A binder for this site on a cystatin domain-containing protein from Brassicaceae must fit a surface of mixed chemistry. Nonpolar side chains, which favor burial, lie among charged groups and loop backbone, which need polar partners once water is displaced. All structures and binding effects described here are predicted by computation; none is measured.

The target sequence is: MKKKKDIVESINDPDWDKDSFDGLEYHPSDDDSEYIDEDLEKRTRFYHRTVIETKGFFEPSDDLPLCLWAGISVVWDLEQEVHEGVTCRQFLADMASLCLEKYNKRKGLNVKFEHILRANFYPGGFTKYYITFAARESDSFDAPLVEYQAKAGRSAGKTYPILCRPSPTPK

The starting binder, an 80-residue helical miniprotein, is: SKESEELRRSILDAVRELIDLSRSGVDKEDIAFKYRKVMKIVKHPPGNKDLAEEISEILDKSDLPEYVRKMIEEVAKELE

Predicted complex (target, then binder):
Amino acid sequence: MKKKKDIVESINDPDWDKDSFDGLEYHPSDDDSEYIDEDLEKRTRFYHRTVIETKGFFEPSDDLPLCLWAGISVVWDLEQEVHEGVTCRQFLADMASLCLEKYNKRKGLNVKFEHILRANFYPGGFTKYYITFAARESDSFDAPLVEYQAKAGRSAGKTYPILCRPSPTPK
Amino acid sequence: SKESEELRRSILDAVRELIDLSRSGVDKEDIAFKYRKVMKIVKHPPGNKDLAEEISEILDKSDLPEYVRKMIEEVAKELE
Repeated sequence: MKKKKDIVESINDPDWDKDSFDGLEYHPSDDDSEYIDEDLEKRTRFYHRTVIETKGFFEPSDDLPLCLWAGISVVWDLEQEVHEGVTCRQFLADMASLCLEKYNKRKGLNVKFEHILRANFYPGGFTKYYITFAARESDSFDAPLVEYQAKAGRSAGKTYPILCRPSPTPK
Repeated sequence: SKESEELRRSILDAVRELIDLSRSGVDKEDIAFKYRKVMKIVKHPPGNKDLAEEISEILDKSDLPEYVRKMIEEVAKELE
């Protein structure tokens, strides 16, 4: 009976719902000012600020740099397969659902996952996913959709829920 | 042009990152997200035969898992 341990979720997870971006502020002096041209400099500074201000959940924008090699990237095509029979959309939905399940248990809530809206990712030894999804906060058929955020990590075939919350109100 | 050179550099950096991720033991499902982003980008811009050749040279010099080699081969093929 090892199936319960394959869904790795520590009961005493002190790192749950802690956002590594909390308390970070964008400081223009932290950016390298030696860029090839002014347009690249502007887009790169916008990216660095936007990542911090949205805590990695930024939306696609024409003002972002064309930078495939750096940082957190947009998931472009939700309908492509990540592996046989599983789309990016479904793979992200499974991760978001795990995060939402933990959120519900910790808060005593029954928020219902509806569908993926968008996602960003940062590949690495501990790949991070920044998932924005629609949810309903009650069982009523006329409950409005509410935007939620989930952050999850993946390593060695396992998914680690990091946080889940209603999307912050834009400033 | 500046945009053409930025795109070329970005594609090369992305190919090198796919290689680095595979060597770091990242799951192929997670690498697939990066691969899909690269394919989306190369599929829409005009082809670039010189870039495709450069990527093929990287493949020739690299010892890679078959799935990563196939991903990068598809990138080069799309650029032809």

Each round alters the template, the best design so far, and is compared with it. Changed residues always belong to the binder.

Round 1 changes Arg9 to Gln, Ser10 to Thr and Leu21 to Phe, all in helix 1. Arg9 has no lasting contact, Ser10 grazes the target's Cys67, Leu68 and Trp69, and Leu21 rests on its Pro123 and Gly124. Predicted affinity is far lower, and the template stays. No reliable binding arrangement emerges, so crowding at position 10 or 21 is only a possibility.

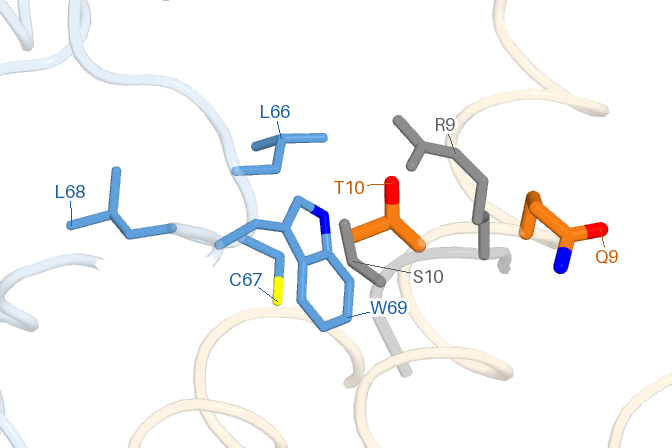
Ser10 to Thr and Arg9 to Gln near the target's Leu66 to Trp69, with old side chains gray, new ones orange and target residues blue. The close-ups each come from a single predicted structure, whose polar contacts are dashed; only those that persist from model to model count as bonds in the text.

Round 2 changes Glu17 to Ser in helix 1, and Ala32 to Lys and Phe33 to Leu in helix 2. Glu17 skims the target, Ala32 meets the target's Val82, and Phe33 sits in a target pocket of Val75, Val82, Cys88, Phe91, Leu92, Phe121 and Tyr129. The variant has lower predicted affinity and is dropped. Lys32 adds a hydrogen bond to the target's Glu81 backbone, but Leu33 reaches only Cys88, Phe121 and Tyr129, probably underfilling the pocket.

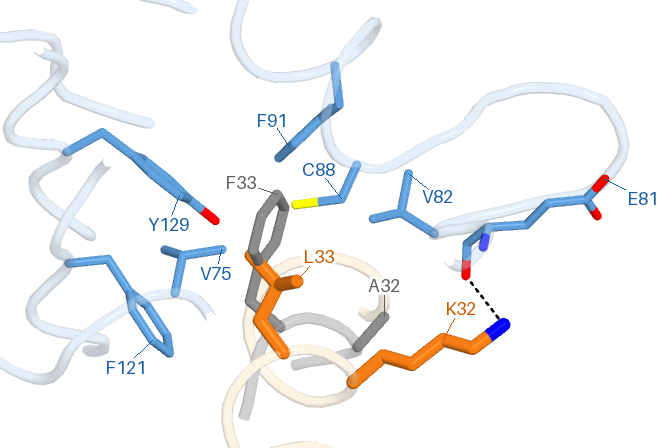
Phe33 to Leu and Ala32 to Lys with the target's Glu81, Val82, Phe121 and Tyr129.

In round 3, Phe33 becomes Ala and Lys40, which lies against the target's Trp76, becomes Phe. Predicted affinity is much lower, and neither change is kept. The binder finds no dependable placement, plausibly because a methyl group leaves the pocket nearly empty.

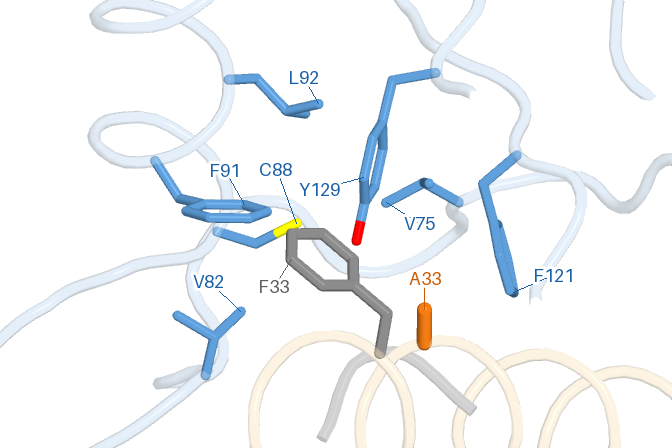
Phe33 to Ala among the target's Val75, Phe91, Leu92 and Phe121.

Round 4 changes Arg36 to Asn, Lys37 to Pro and Met39 to Lys in helix 2. Arg36 touches the target's Gln80 and bonds to its Glu81 backbone, Lys37 meets the target's Leu68 and Ser73, and Met39 has no steady partner. With higher predicted affinity, this becomes the template. Asn36 hydrogen-bonds to the target's Gln80 and the backbone of Trp76 and Asp77, as suits a short amide beside a loop. Pro37 lies against the target's Leu68 and Phe121, and Lys39 forms a salt bridge with its Asp77. Any of the three may contribute.

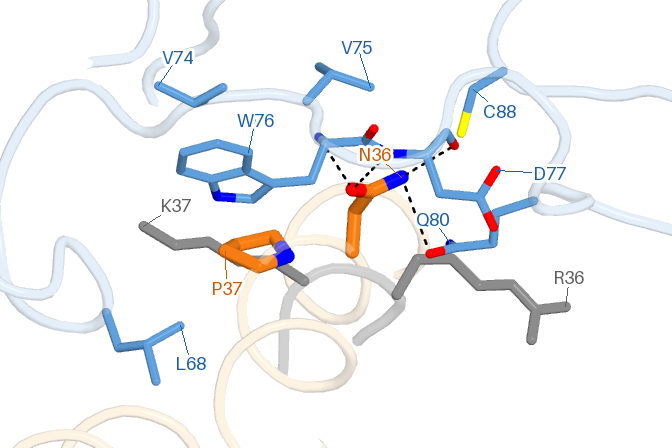
Arg36 to Asn and Lys37 to Pro beside the target's Leu68, Trp76, Asp77 and Gln80.

Round 5 changes Arg9 to Met, Leu21 to His and Asp30 to Trp. Arg9 is still unengaged, Leu21 touches the target's Pro123, and Asp30 hydrogen-bonds to the target's Tyr129 and pairs with its Arg154. Predicted affinity is lower, so the template stands. His21 loses contact and Trp30 only brushes the target's Thr127; removing a well-partnered carboxylate is a likely cost.

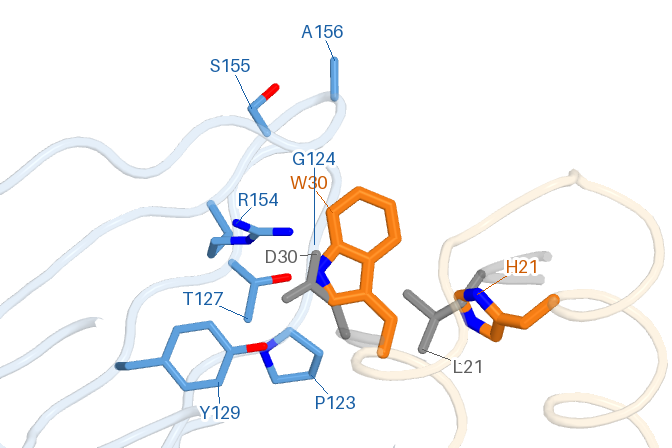
Asp30 to Trp and Leu21 to His near the target's Pro123, Thr127, Tyr129 and Arg154.

In round 6, Glu29 becomes Ile and Lys40 becomes Arg. Glu29 lies against the target's Val82, His83 and Phe91, and Lys40 against its Trp76. Both changes are carried forward, as predicted affinity is higher. Ile29 keeps those neighbors and adds the target's Arg154, while Arg40 retains Trp76 and gains a salt bridge to the target's Asp62. A nonpolar side chain probably suits the first patch, and a longer cation the second.

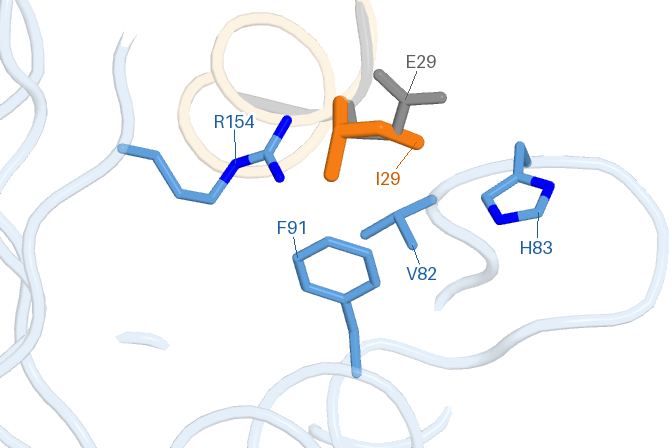
Glu29 to Ile with the target's Val82, His83, Phe91 and Arg154.

Round 7 changes Glu17, which grazes the target's Leu68, Trp69 and Pro123, to Lys, and the pocket residue Phe33 to Trp. Far lower predicted affinity leaves the template in place. No trustworthy complex is modelled; the larger indole ring may fit the pocket poorly.

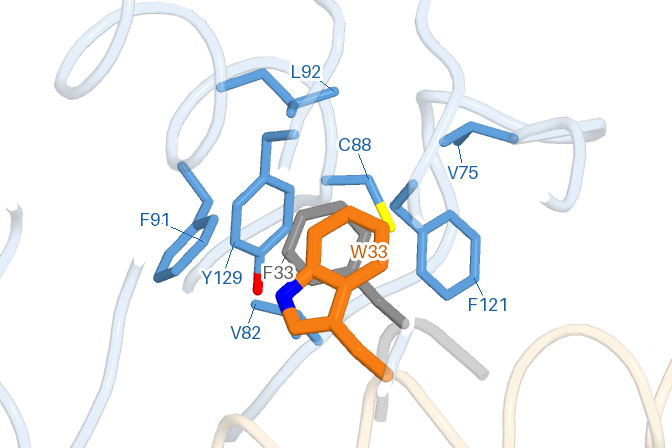
Phe33 to Trp among the target's Val75, Phe91, Phe121 and Tyr129.

Round 8 again changes Glu17 to Lys, now with Lys34 to Thr. Lys34 hydrogen-bonds to the target's Ser73 and touches its Phe121. Predicted affinity is higher, giving a new template. Lys17 settles against the target's Pro123, Thr34 keeps Phe121, and helix 1 gains contacts with the target's Cys67 and Trp69, perhaps seating more closely. Since Lys17 is tolerated here, Trp33 is the likelier cause of the previous loss.

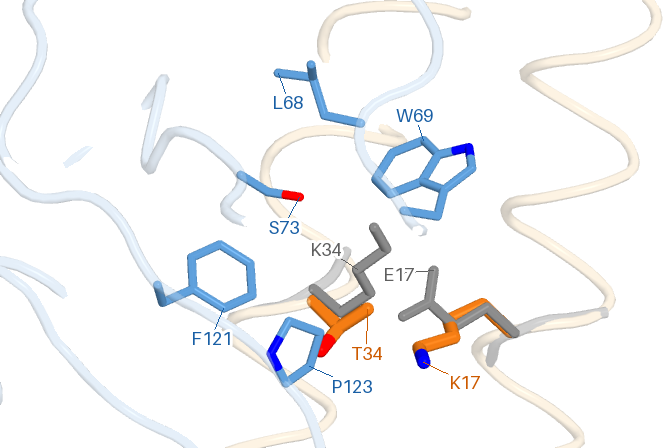
Lys34 to Thr and Glu17 to Lys near the target's Trp69, Ser73, Phe121 and Pro123.

Round 9 changes Asp30 to Glu, Ala32 to Gly and Ile41 to Phe. Asp30 bonds to the target's Tyr129 and Arg154, Ala32 meets its Gln80 and Val82, and Ile41 skims its Leu66. The set is discarded for lower predicted affinity. Glu30 preserves both bonds and Phe41 rests on Leu66, but Gly32 loses Val82. Glycine may also loosen the helix, though the contacts do not settle the cause.

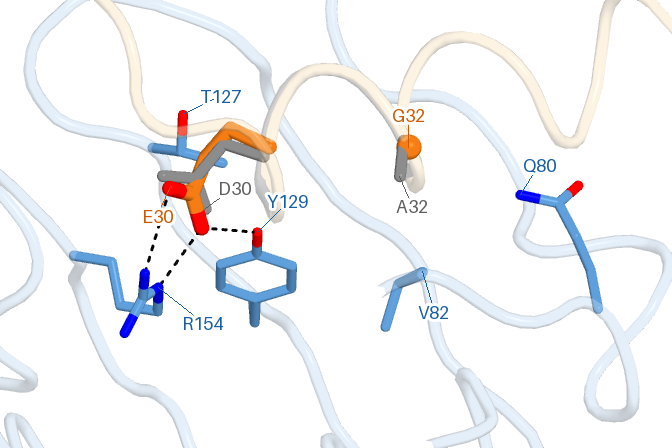
Asp30 to Glu and Ala32 to Gly with the target's Gln80, Val82, Tyr129 and Arg154.

Round 10 changes Asp13 to Glu, Ala14 to Gly and His44 to Lys. Asp13 touches the target's Cys67 and Trp69, Ala14 also meets Trp69, and His44, in a loop, has no lasting contact. Predicted affinity is higher, and all three enter the template. Glu13 keeps both neighbors, Gly14 draws back from Trp69, and Lys44 reaches the target's Leu66. That added contact may help, but no change is tested alone.

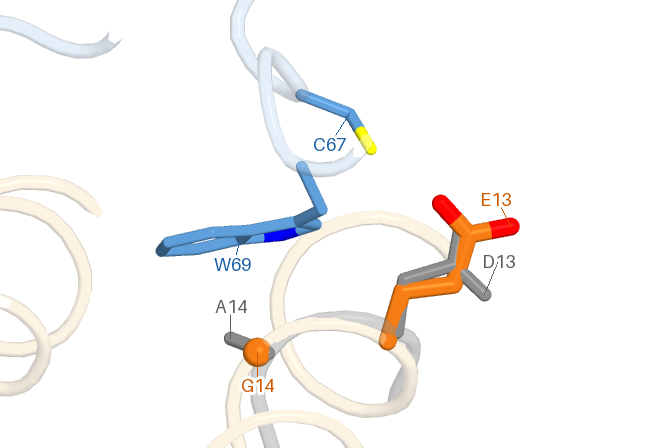
Asp13 to Glu and Ala14 to Gly beside the target's Cys67 and Trp69.

In round 11, Pro45 in the same loop becomes Leu and Tyr67 in helix 4 becomes Phe; neither engages the target. Predicted affinity is essentially unchanged, as is the template. The replacements also lack steady contacts, which probably explains the indifference.

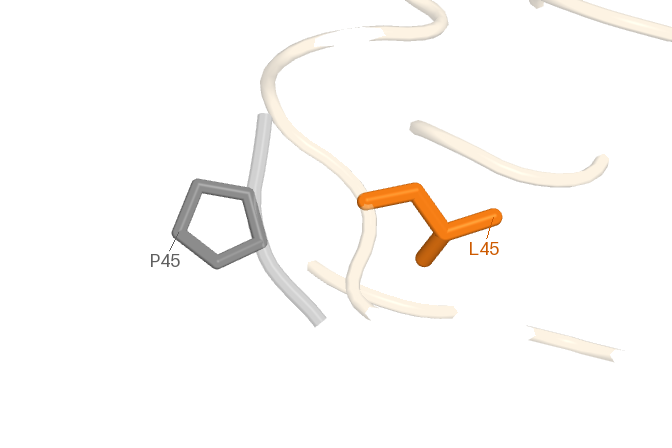
Pro45 to Leu, with no target residue close enough to draw.

Round 12 changes Ser10 to Val, Tyr35 to His and Tyr67 to Phe. Ser10 now lies against the target's Leu66 and hydrogen-bonds with its Cys67 and Trp69, Tyr35 grazes its Gln80, and Tyr67 has no partner. Predicted affinity is far lower, and the variant is dropped. His35 and Phe67 leave their contacts as they were, whereas Val10 merely touches the target's Cys67, losing both bonds. Threonine retains a hydroxyl yet also accompanied a large loss, so branching may matter too.

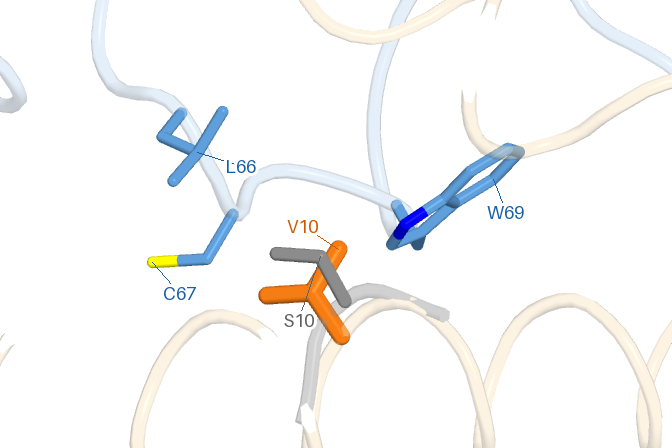
Ser10 to Val against the target's Leu66, Cys67 and Trp69.

Round 13 changes Val42 to Ala in helix 2 and Lys77 to Glu in helix 4, both without steady target contacts. The template is retained, with predicted affinity about level. The new residues are likewise unengaged, so even a charge reversal seems to matter little here.

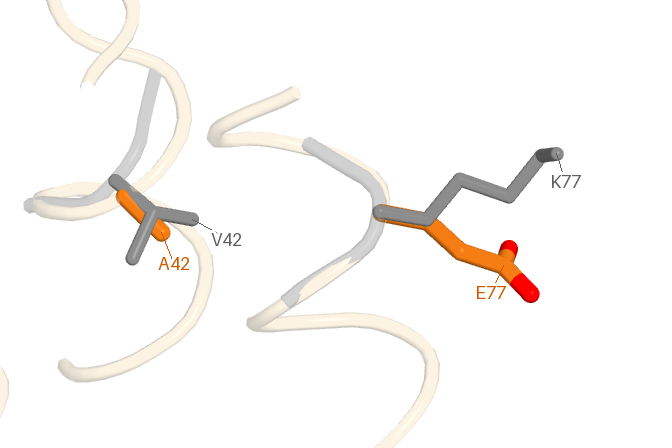
Val42 to Ala and Lys77 to Glu, with no target residue close enough to draw.

Round 14 changes Phe33, in its pocket, to Trp, and Arg40, which meets the target's Asp62 and Trp76, to Met. The pair gives much lower predicted affinity and is not kept. Trp33 retains every pocket neighbor and even hydrogen-bonds to the target's Tyr129, but Met40 loses the salt bridge and the binder's Ser10 and Ala32 each lose a hydrogen bond. The bulkier ring may displace the binder, compounding the lost charge pair.

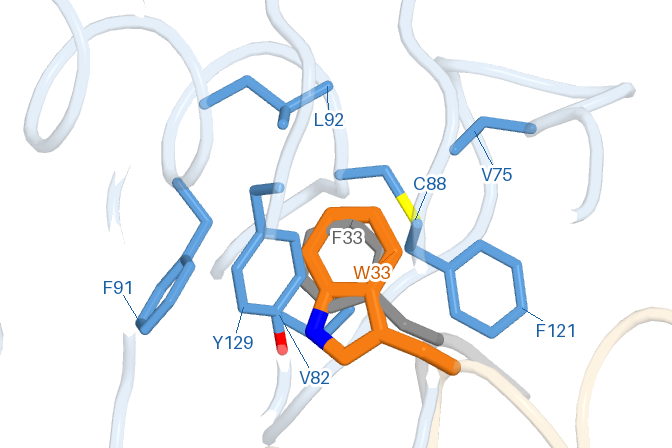
Phe33 to Trp with the target's Val82, Phe91, Phe121 and Tyr129.

Round 15 changes Ser10 to Val, Ser24 to Met and Val38 to Ala. Ser10 bonds to the target's Cys67 and Trp69, Ser24 is unengaged, and Val38 touches Trp69. Predicted affinity is far lower, and the template holds. Ala38 keeps its contact and Met24 skims the target's Gly124 and Gly125. Val10 loses the Cys67 bond, and the binder's Glu6 loses its bonds to the target's Arg43 and Leu66, again suggesting that branching unseats helix 1.

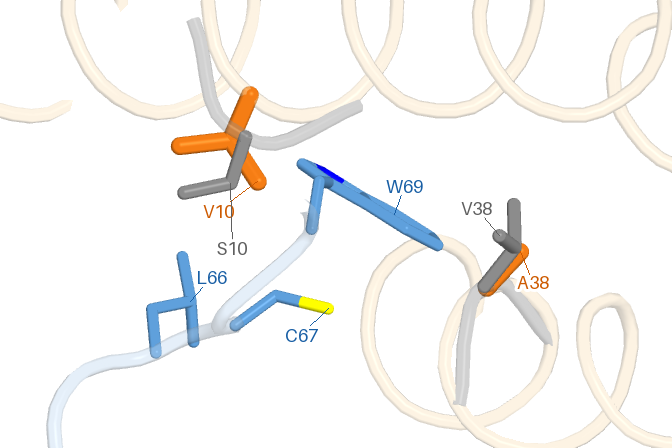
Ser10 to Val and Val38 to Ala near the target's Leu66, Cys67 and Trp69.

The best design is the round 10 template, which combines the changes of rounds 4, 6, 8 and 10. Its modelled interface is confident, and its predicted affinity is far higher than at the start.

Its sequence is: SKESEELRRSILEGVRKLIDLSRSGVDKIDIAFTYNPVKRIVKKPPGNKDLAEEISEILDKSDLPEYVRKMIEEVAKELE

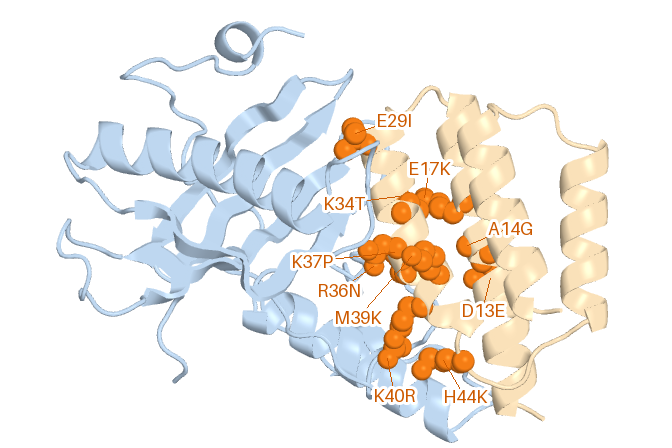
The final complex, with the target pale blue, the binder pale orange and side chains that differ from the start as orange spheres.

The predictions favor Phe33 in the target's hydrophobic pocket, with nonpolar Ile29 and Ala32 alongside. Around this core they favor matched polar groups: Asp30 for the target's Tyr129 and Arg154, Asn36 for its loop from Trp76 to Gln80, and Arg40 for its Asp62. Helix 1 appears to need small, unbranched Ser10 against the target's Leu66 to Trp69, supported by Glu6 pairing with the target's Arg43. Although each was tested only alongside other changes, the substitutions to avoid are smaller or larger residues at binder position 33, branched ones at 10, and loss of the charge at 30 or 40.